A nanobody against an actinomycete metallopeptidase family protein

The starting design is a 114-residue nanobody that rests its CDR2 loop against a helix and a neighbouring strand of the target, a metallopeptidase family protein from Actinomycetes. All structures and binding outcomes here are computed, and none has been measured.

Target sequence: MTNMPRRSHARRRDRHGRGFRGPVLPMSVPAWRTRADEFDDLLAWDLGTYRRHLGKKMERFDFAVMDVPGHDPAPWEEGIPLARFLPFERPARIHGRIIFYRMPILSALRREADPRLFIHDVVTSQLATALGCMPEDIDYL

Starting nanobody: QVQLVESGGGLVQAGGSLRLSCAASGSIDNILSRGWYRQAPGKQRELVAAIILEILLRYADSVKGRFTLSRDNAKNTVYLQMNSLKPEDTAVYYCNVRSYTDYWGQGTQVTVSS

Here is the predicted structure of the unmutated complex.
Amino acid sequence: MTNMPRRSHARRRDRHGRGFRGPVLPMSVPAWRTRADEFDDLLAWDLGTYRRHLGKKMERFDFAVMDVPGHDPAPWEEGIPLARFLPFERPARIHGRIIFYRMPILSALRREADPRLFIHDVVTSQLATALGCMPEDIDYL
Amino acid sequence: QVQLVESGGGLVQAGGSLRLSCAASGSIDNILSRGWYRQAPGKQRELVAAIILEILLRYADSVKGRFTLSRDNAKNTVYLQMNSLKPEDTAVYYCNVRSYTDYWGQGTQVTVSS
Repeated sequence: MTNMPRRSHARRRDRHGRGFRGPVLPMSVPAWRTRADEFDDLLAWDLGTYRRHLGKKMERFDFAVMDVPGHDPAPWEEGIPLARFLPFERPARIHGRIIFYRMPILSALRREADPRLFIHDVVTSQLATALGCMPEDIDYL
Repeated sequence: QVQLVESGGGLVQAGGSLRLSCAASGSIDNILSRGWYRQAPGKQRELVAAIILEILLRYADSVKGRFTLSRDNAKNTVYLQMNSLKPEDTAVYYCNVRSYTDYWGQGTQVTVSS
């Protein structure tokens, strides 16, 4: 049995609470960390772990984070996307950019018991889609 | 100790482009992030673009789609390509490398005229 059951306590429902609260007010000094900084660190760590596990498959993409989708989503879109793949017009080694949207993900996190697992699941789903496979084909947990 | 040296600033008309460079004078261990901040007169220094753990790009909302962070690790250099510049991009731009110690450049002035 692999480490997939690291989520064996998936019934946790701590959807409140949270907050990636730092002491934070945004400052140029490194000791202060904002909620966005904490989110970005968790996202970067999960992506870094995928790079170690997937190797060259991760080299096809750049990864970026921003607060909201680049241009306003149409008001009729059924859900604000949590992430998007933007292909480059002239792909070469890098085929495009996967962008994660901080505010939609943080909003969805309020309903989740385990924020790190939720962020991991968003990353896994987006990578699987971009690679043309199923999440369970690549999920390292 | 390691020094960061910025170059590429200057005066440019709105709509124009500049490319900033930041070269490190030696290697820095355990880099958590590196990128660019800016400070306009009367404002606090703000993030412009950074790469976190060498994998995740972060851009300020005000520059996304117009600015591109890139790097040449063989030269210990980080670049900021700034396109479609606006007068509100006028600021002193600072290179930053965050590890266990923060490193900052001296700053380079970017002035965008209308």

Numbering runs sequentially along each chain, without an antibody numbering scheme. The binder's Ile52, Leu53, Ile55 and Leu56 lie along the target helix around Ala44. Binder Leu57 makes backbone hydrogen bonds with Phe63 and Val65 in the target strand, and binder Arg58 forms salt bridges with target Asp37 and Asp40. Every replacement below is made in the binder, on the best design so far.

Q: What do p.Asn30Gly, p.Glu54Asp and p.Thr101Arg together mean for binding?

A: Predicted binding is enhanced, and all three are kept. In CDR2, Asp54 retains the backbone hydrogen bond that glutamate makes to target Arg51. CDR1 position 30 has no lasting contact either way, and Arg101 in CDR3 only grazes target Ser28. These contacts do not explain the gain.

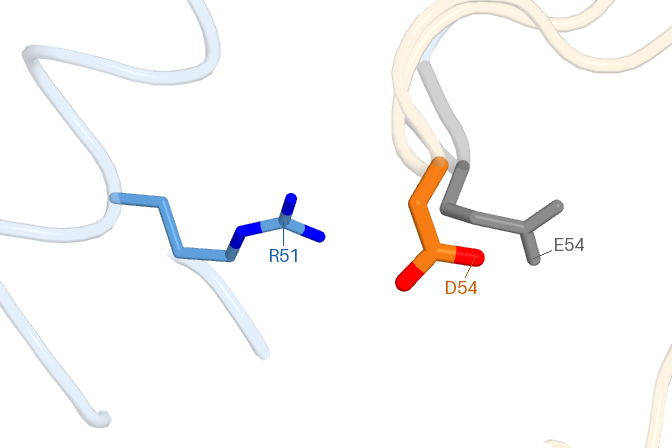
The p.Glu54Asp replacement beside target Arg51, with the old side chain gray, the new one orange and target residues blue. Here and below, any dashes link polar atoms that lie close in one sampled model; a bond that most other predictions lack is treated as absent in the text.

Q: Is a variant with p.Leu32Glu and p.Tyr100Glu worse than the best design so far?

A: No, it is predicted to be better, and both are carried forward. Neither glutamate, in CDR1 or CDR3, holds a contact, and Tyr100's faint touch on target Ser28 disappears. The pose shifts, but the cause of the improvement is unclear.

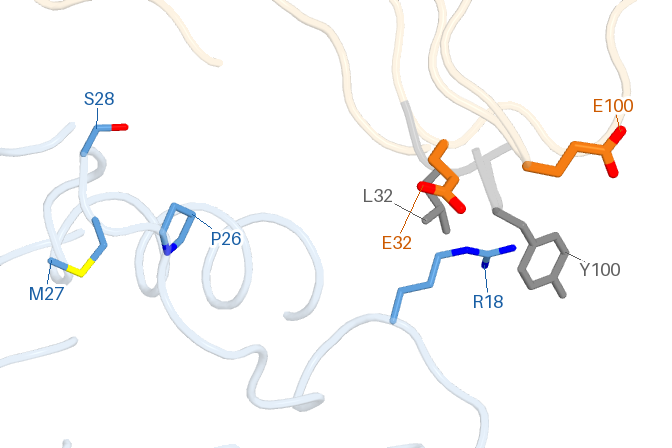
The p.Leu32Glu and p.Tyr100Glu replacements with target Arg18, Pro26, Met27 and Ser28.

Q: How does predicted affinity change with p.Ile52Leu?

A: It holds steady, so Ile52 stays. Isoleucine sits against target Ala44, while leucine, in a shifted pose, meets Asp40 one helical turn away. Either greasy side chain seems to serve.

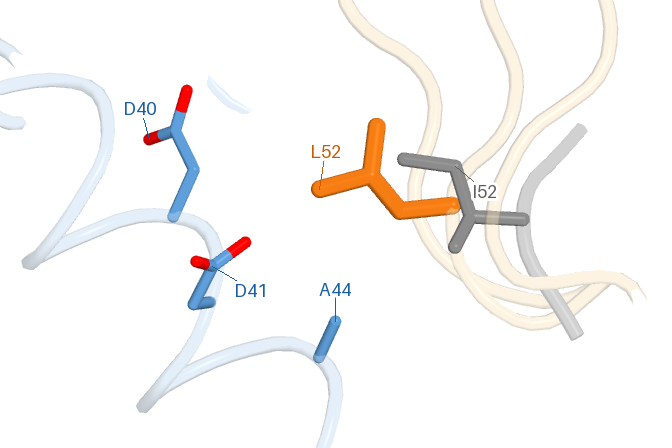
The p.Ile52Leu replacement with target Asp40, Asp41 and Ala44.

Q: Do p.Leu56Phe and p.Leu57Glu improve on the best design so far?

A: No, predicted binding declines sharply, and both are dropped. Leu56 normally nestles between the target's helix (Asp40, Leu43, Ala44) and strand (Phe63, Ala64, Val65), while Leu57 lies over Asp62 and Ala64. The variant has no reliable pose. The ring may be too bulky, or the glutamate repelled by target Asp62.

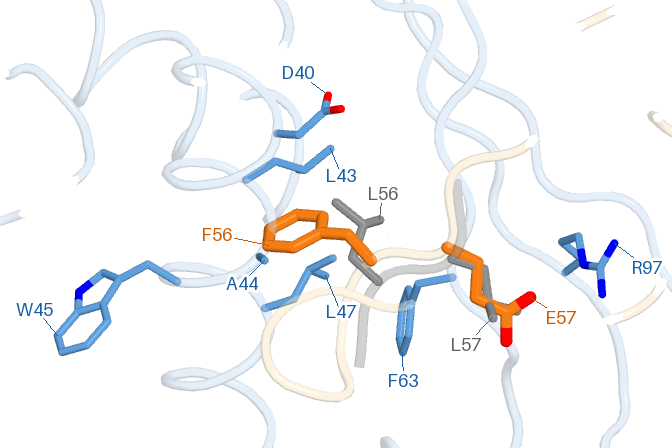
The p.Leu56Phe and p.Leu57Glu variant laid onto the earlier pose, with target residues including Leu43, Ala44, Leu47 and Phe63.

Q: Should I expect p.Arg58Gln to leave binding intact or change it?

A: Expect it to stay about intact, with Arg58 retained. The pose shifts and the salt bridges to target Asp37 and Asp40 go, but glutamine hydrogen-bonds to Asp40 and still touches Val65. Removing a positive charge near target Arg102 may offset the loss.

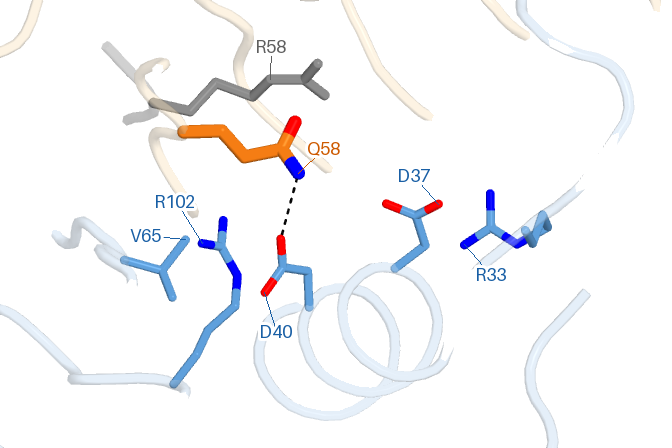
The p.Arg58Gln replacement with target Arg33, Asp37, Asp40, Val65 and Arg102.

Q: What is the binding consequence of p.Ile52Ala, p.Leu53Asn and p.Arg58Met?

A: Predicted binding is greatly reduced, and none is kept. Ala52 hardly reaches target Ala44. Asn53 gains a hydrogen bond to the Ala44 backbone but loses leucine's contact with target Trp45, and the methionine cannot form salt bridges. As the pose shifts, binder Ile55, Leu56 and Leu57 also shed contacts. A new salt bridge from binder Arg98 to target Asp41 apparently cannot compensate.

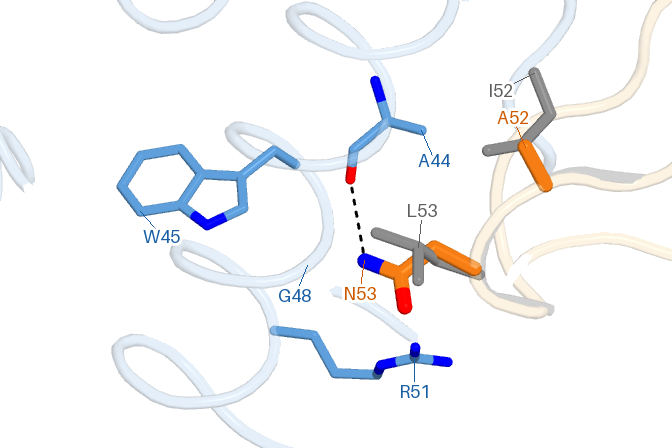
The p.Leu53Asn and p.Ile52Ala replacements, with the old binder laid onto the new pose, near target Ala44, Trp45, Gly48 and Arg51.

Q: Is binding worse with p.Ile55Trp, p.Leu56Lys and p.Leu57Ile?

A: Yes, it is predicted to be far worse, and the variant is discarded. Ile55 normally fits against target Ala44, Leu47, Gly48, Arg51 and Phe63, but now no convincing pose emerges. Tryptophan may crowd that spot, and lysine would bring charge into Leu56's greasy site, though neither effect is isolated.

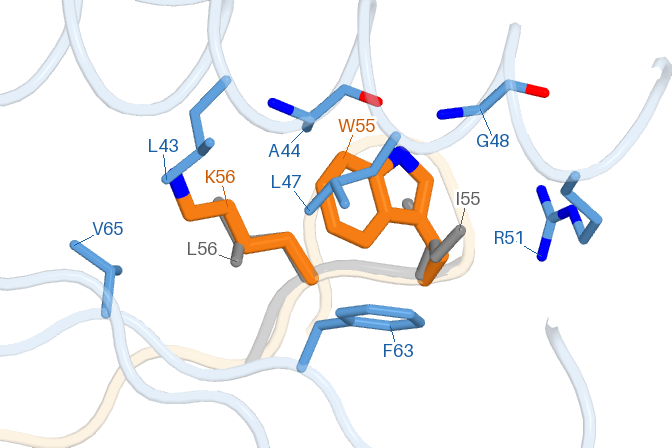
The p.Leu56Lys and p.Ile55Trp variant laid onto the earlier pose, with target residues including Leu43, Leu47, Arg51 and Phe63.

Q: What happens to predicted affinity with p.Ile52Asp, p.Leu56Lys and p.Arg58Tyr?

A: It falls steeply, and the variant is set aside. The binder docks differently, with Asp52 and Tyr58 on target Trp76 and Lys56 holding no contact. Trading two hydrophobic side chains for charges while removing the Arg58 salt bridges probably leaves too little for the original site.

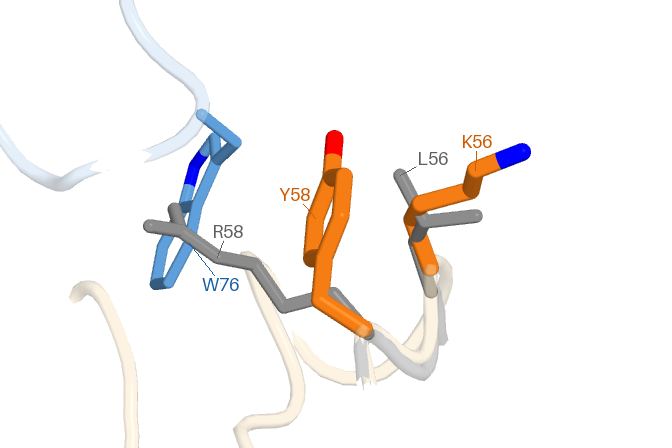
The p.Leu56Lys and p.Arg58Tyr replacements, with the old binder laid onto the new pose, near target Trp76.

Q: Does p.Leu56Ala bind better than the best design so far?

A: No, predicted binding drops heavily, so Leu56 stays. This single replacement leaves no trustworthy pose. Alanine's methyl group presumably cannot fill the space between target Leu43 and Phe63 as leucine does.

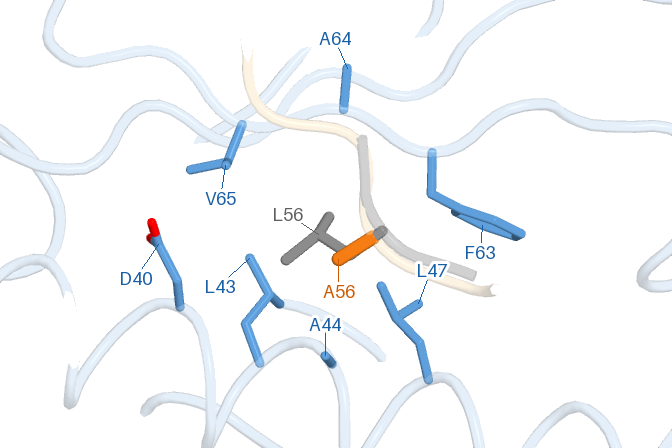
The p.Leu56Ala variant laid onto the earlier pose, with target residues including Leu43, Leu47, Phe63 and Val65.

Q: Should I expect p.Leu53Met to change binding?

A: No, predicted binding is essentially intact, and the replacement is not adopted. In a shifted pose, methionine keeps leucine's contacts with target Ala44, Trp45 and Arg51. It also reaches Asp41, but has no charge to pair with it.

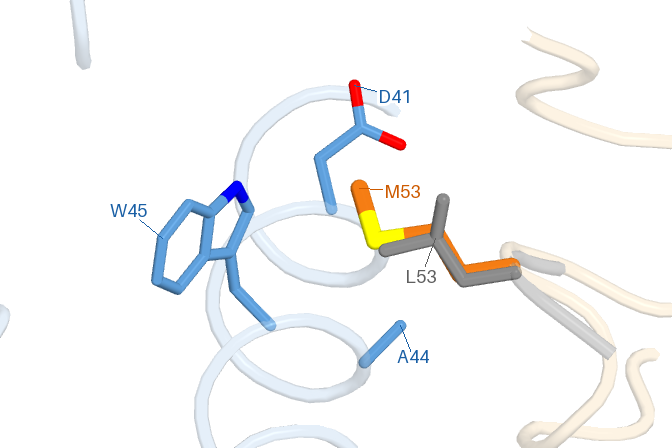
The p.Leu53Met replacement with target Asp41, Ala44 and Trp45.

Q: What do p.Leu53Phe, p.Asp54Ser and p.Leu56Phe do to binding?

A: Predicted binding is much reduced, and all are dropped. Without a credible pose, the old contacts along the target helix cannot be traced. Phe56 again accompanies a large loss, suggesting a poor fit, but it is never tried alone.

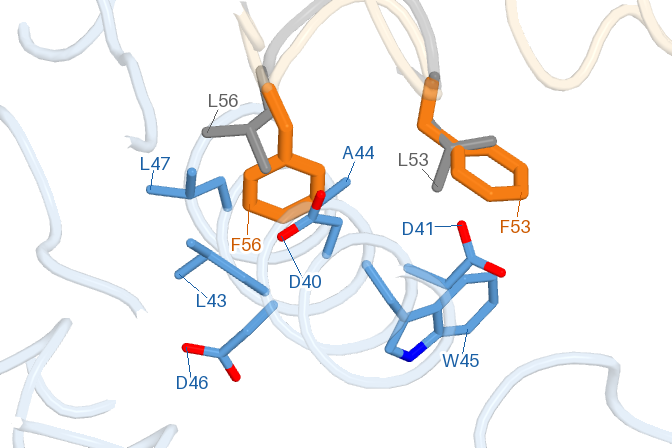
The p.Leu56Phe and p.Leu53Phe variant laid onto the earlier pose, with target residues including Leu43, Ala44, Trp45 and Leu47.

Q: Is p.Glu32Lys worse than the best design so far?

A: No, it is predicted to be equivalent, and Glu32 stays. Neither side chain engages the target consistently, which may be why reversing the charge matters so little.

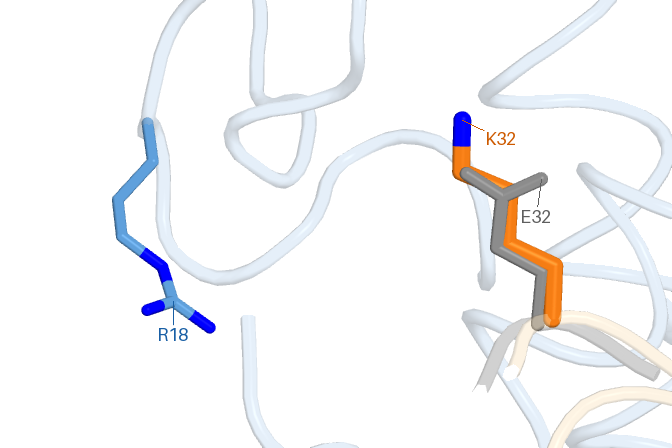
The p.Glu32Lys replacement with target Arg18.

Q: How does predicted affinity respond to p.Leu53Arg?

A: It rises, and Arg53 joins the best design so far. Arginine's long stem preserves the packing on target Ala44 and Trp45, while its tip forms a salt bridge with Asp41. This position's backbone hydrogen bond to target Arg51 goes, and binder Arg98 gains contact with target Trp32. Since methionine reaches Asp41 without benefit, the charge pairing is the likely reason.

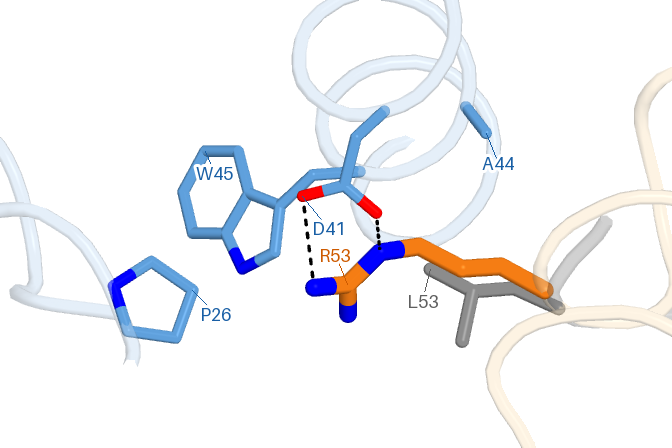
The p.Leu53Arg replacement with target Pro26, Asp41, Ala44 and Trp45.

Q: Has binding improved with p.Ile55Thr and p.Leu56Glu?

A: No, it is predicted to decline severely, and neither is kept. The binder takes a different pose, and both positions lose their hold on target Ala44, Leu47 and Phe63. Polar side chains seem ill suited to this hydrophobic patch.

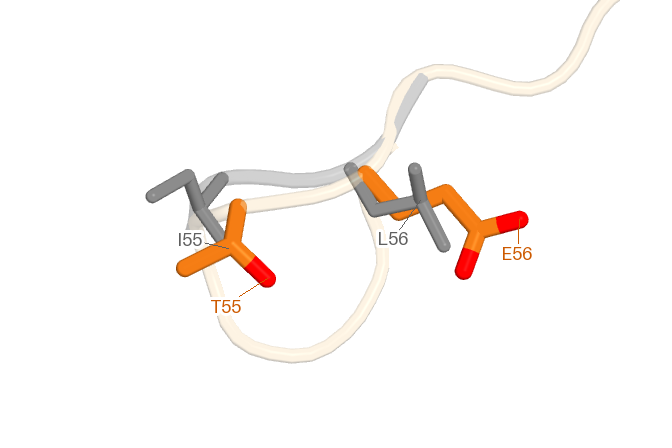
The p.Leu56Glu and p.Ile55Thr replacements, with the old binder laid onto the new pose and no target residue near enough to draw.

Q: Should I expect p.Ile31Val and p.Glu32Lys to leave binding intact?

A: Yes, predicted binding is about the same, and the design stays unchanged. CDR1 position 31 has no lasting contact either way. Glu32 now brushes target Trp32 and Arg33, which lysine does not, and binder Arg98 also leaves Trp32. These peripheral contacts seem dispensable.

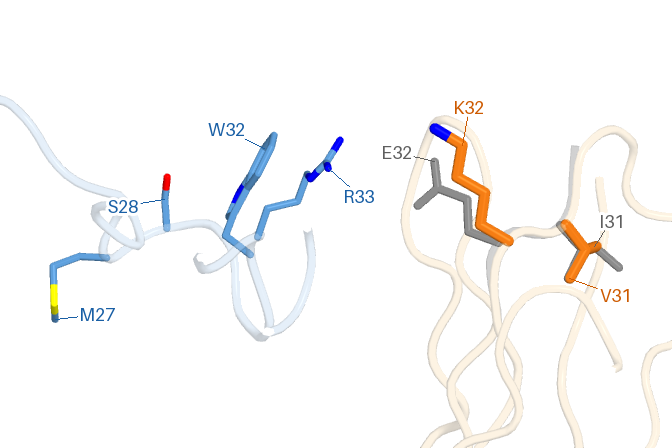
The p.Glu32Lys and p.Ile31Val replacements with target Met27, Ser28, Trp32 and Arg33.

Q: What is the consequence of p.Ile28Leu, p.Glu32Lys and p.Ser99Lys?

A: Predicted binding is essentially unaltered, so none is adopted. Binder position 28 stays out of steady contact, and the lysines give up only light touches, on target Trp32 from both positions and on Arg33 from position 32.

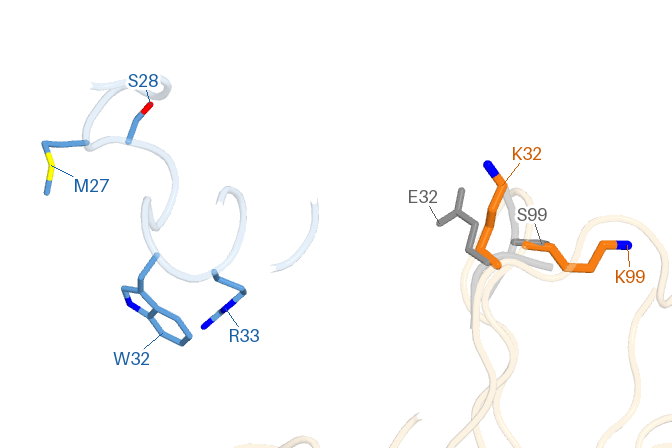
The p.Glu32Lys and p.Ser99Lys replacements with target Met27, Ser28, Trp32 and Arg33.

Q: Is a variant with p.Asp29Phe, p.Glu32Arg and p.Arg101Thr worse?

A: No, it is predicted to be on a par, and none is carried forward. Binder positions 29 and 101 hold no contact before or after. Arg32 forms a salt bridge with target Asp41, perhaps adding little because binder Arg53 already pairs with that residue in the best design so far.

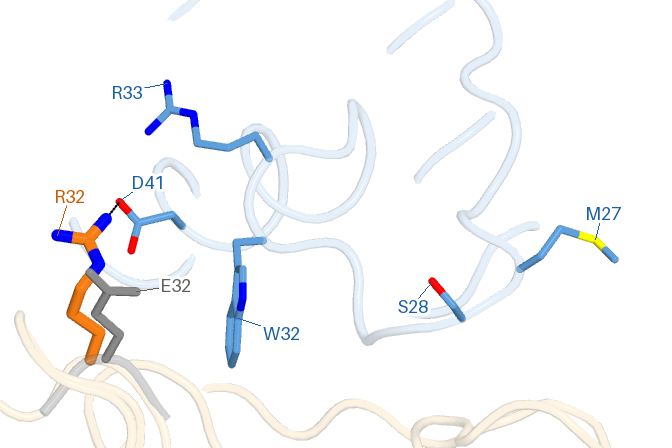
The p.Glu32Arg replacement with target Met27, Ser28, Trp32, Arg33 and Asp41.

The best design overall carries p.Asn30Gly, p.Leu32Glu, p.Leu53Arg, p.Glu54Asp, p.Tyr100Glu and p.Thr101Arg. It is predicted to bind far better than the starting design, with a confidently modelled interface.

Final nanobody: QVQLVESGGGLVQAGGSLRLSCAASGSIDGIESRGWYRQAPGKQRELVAAIIRDILLRYADSVKGRFTLSRDNAKNTVYLQMNSLKPEDTAVYYCNVRSERDYWGQGTQVTVSS

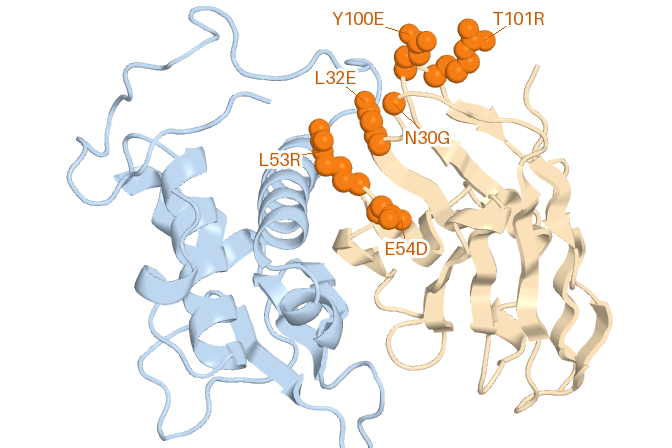
The final complex, with the target pale blue, the binder pale orange and side chains that differ from the start as orange spheres.

For this target, the predictions favor a CDR2 with a hydrophobic centre and charged edges. Binder position 56 wants leucine between the target's helix and strand. Ile55 covers target Leu47 and Phe63 beside it, and Leu57 pairs its backbone with the strand, though neither is varied alone. Position 52 accepts isoleucine or leucine.

At the edges, arginine is favored at binder position 53, packing on target Trp45 and pairing with Asp41. Binder Asp54 forms a salt bridge with target Arg51 in the final model, although its own contribution is untested. Position 58 takes arginine or glutamine, each offering a polar partner to target Asp40.

The CDR1 and CDR3 positions tried appear more forgiving. The predictions argue against shrinking Leu56 and, from combined replacements only, against putting charges or large rings into binder positions 55 to 57 or stripping the packing from positions 52 and 53.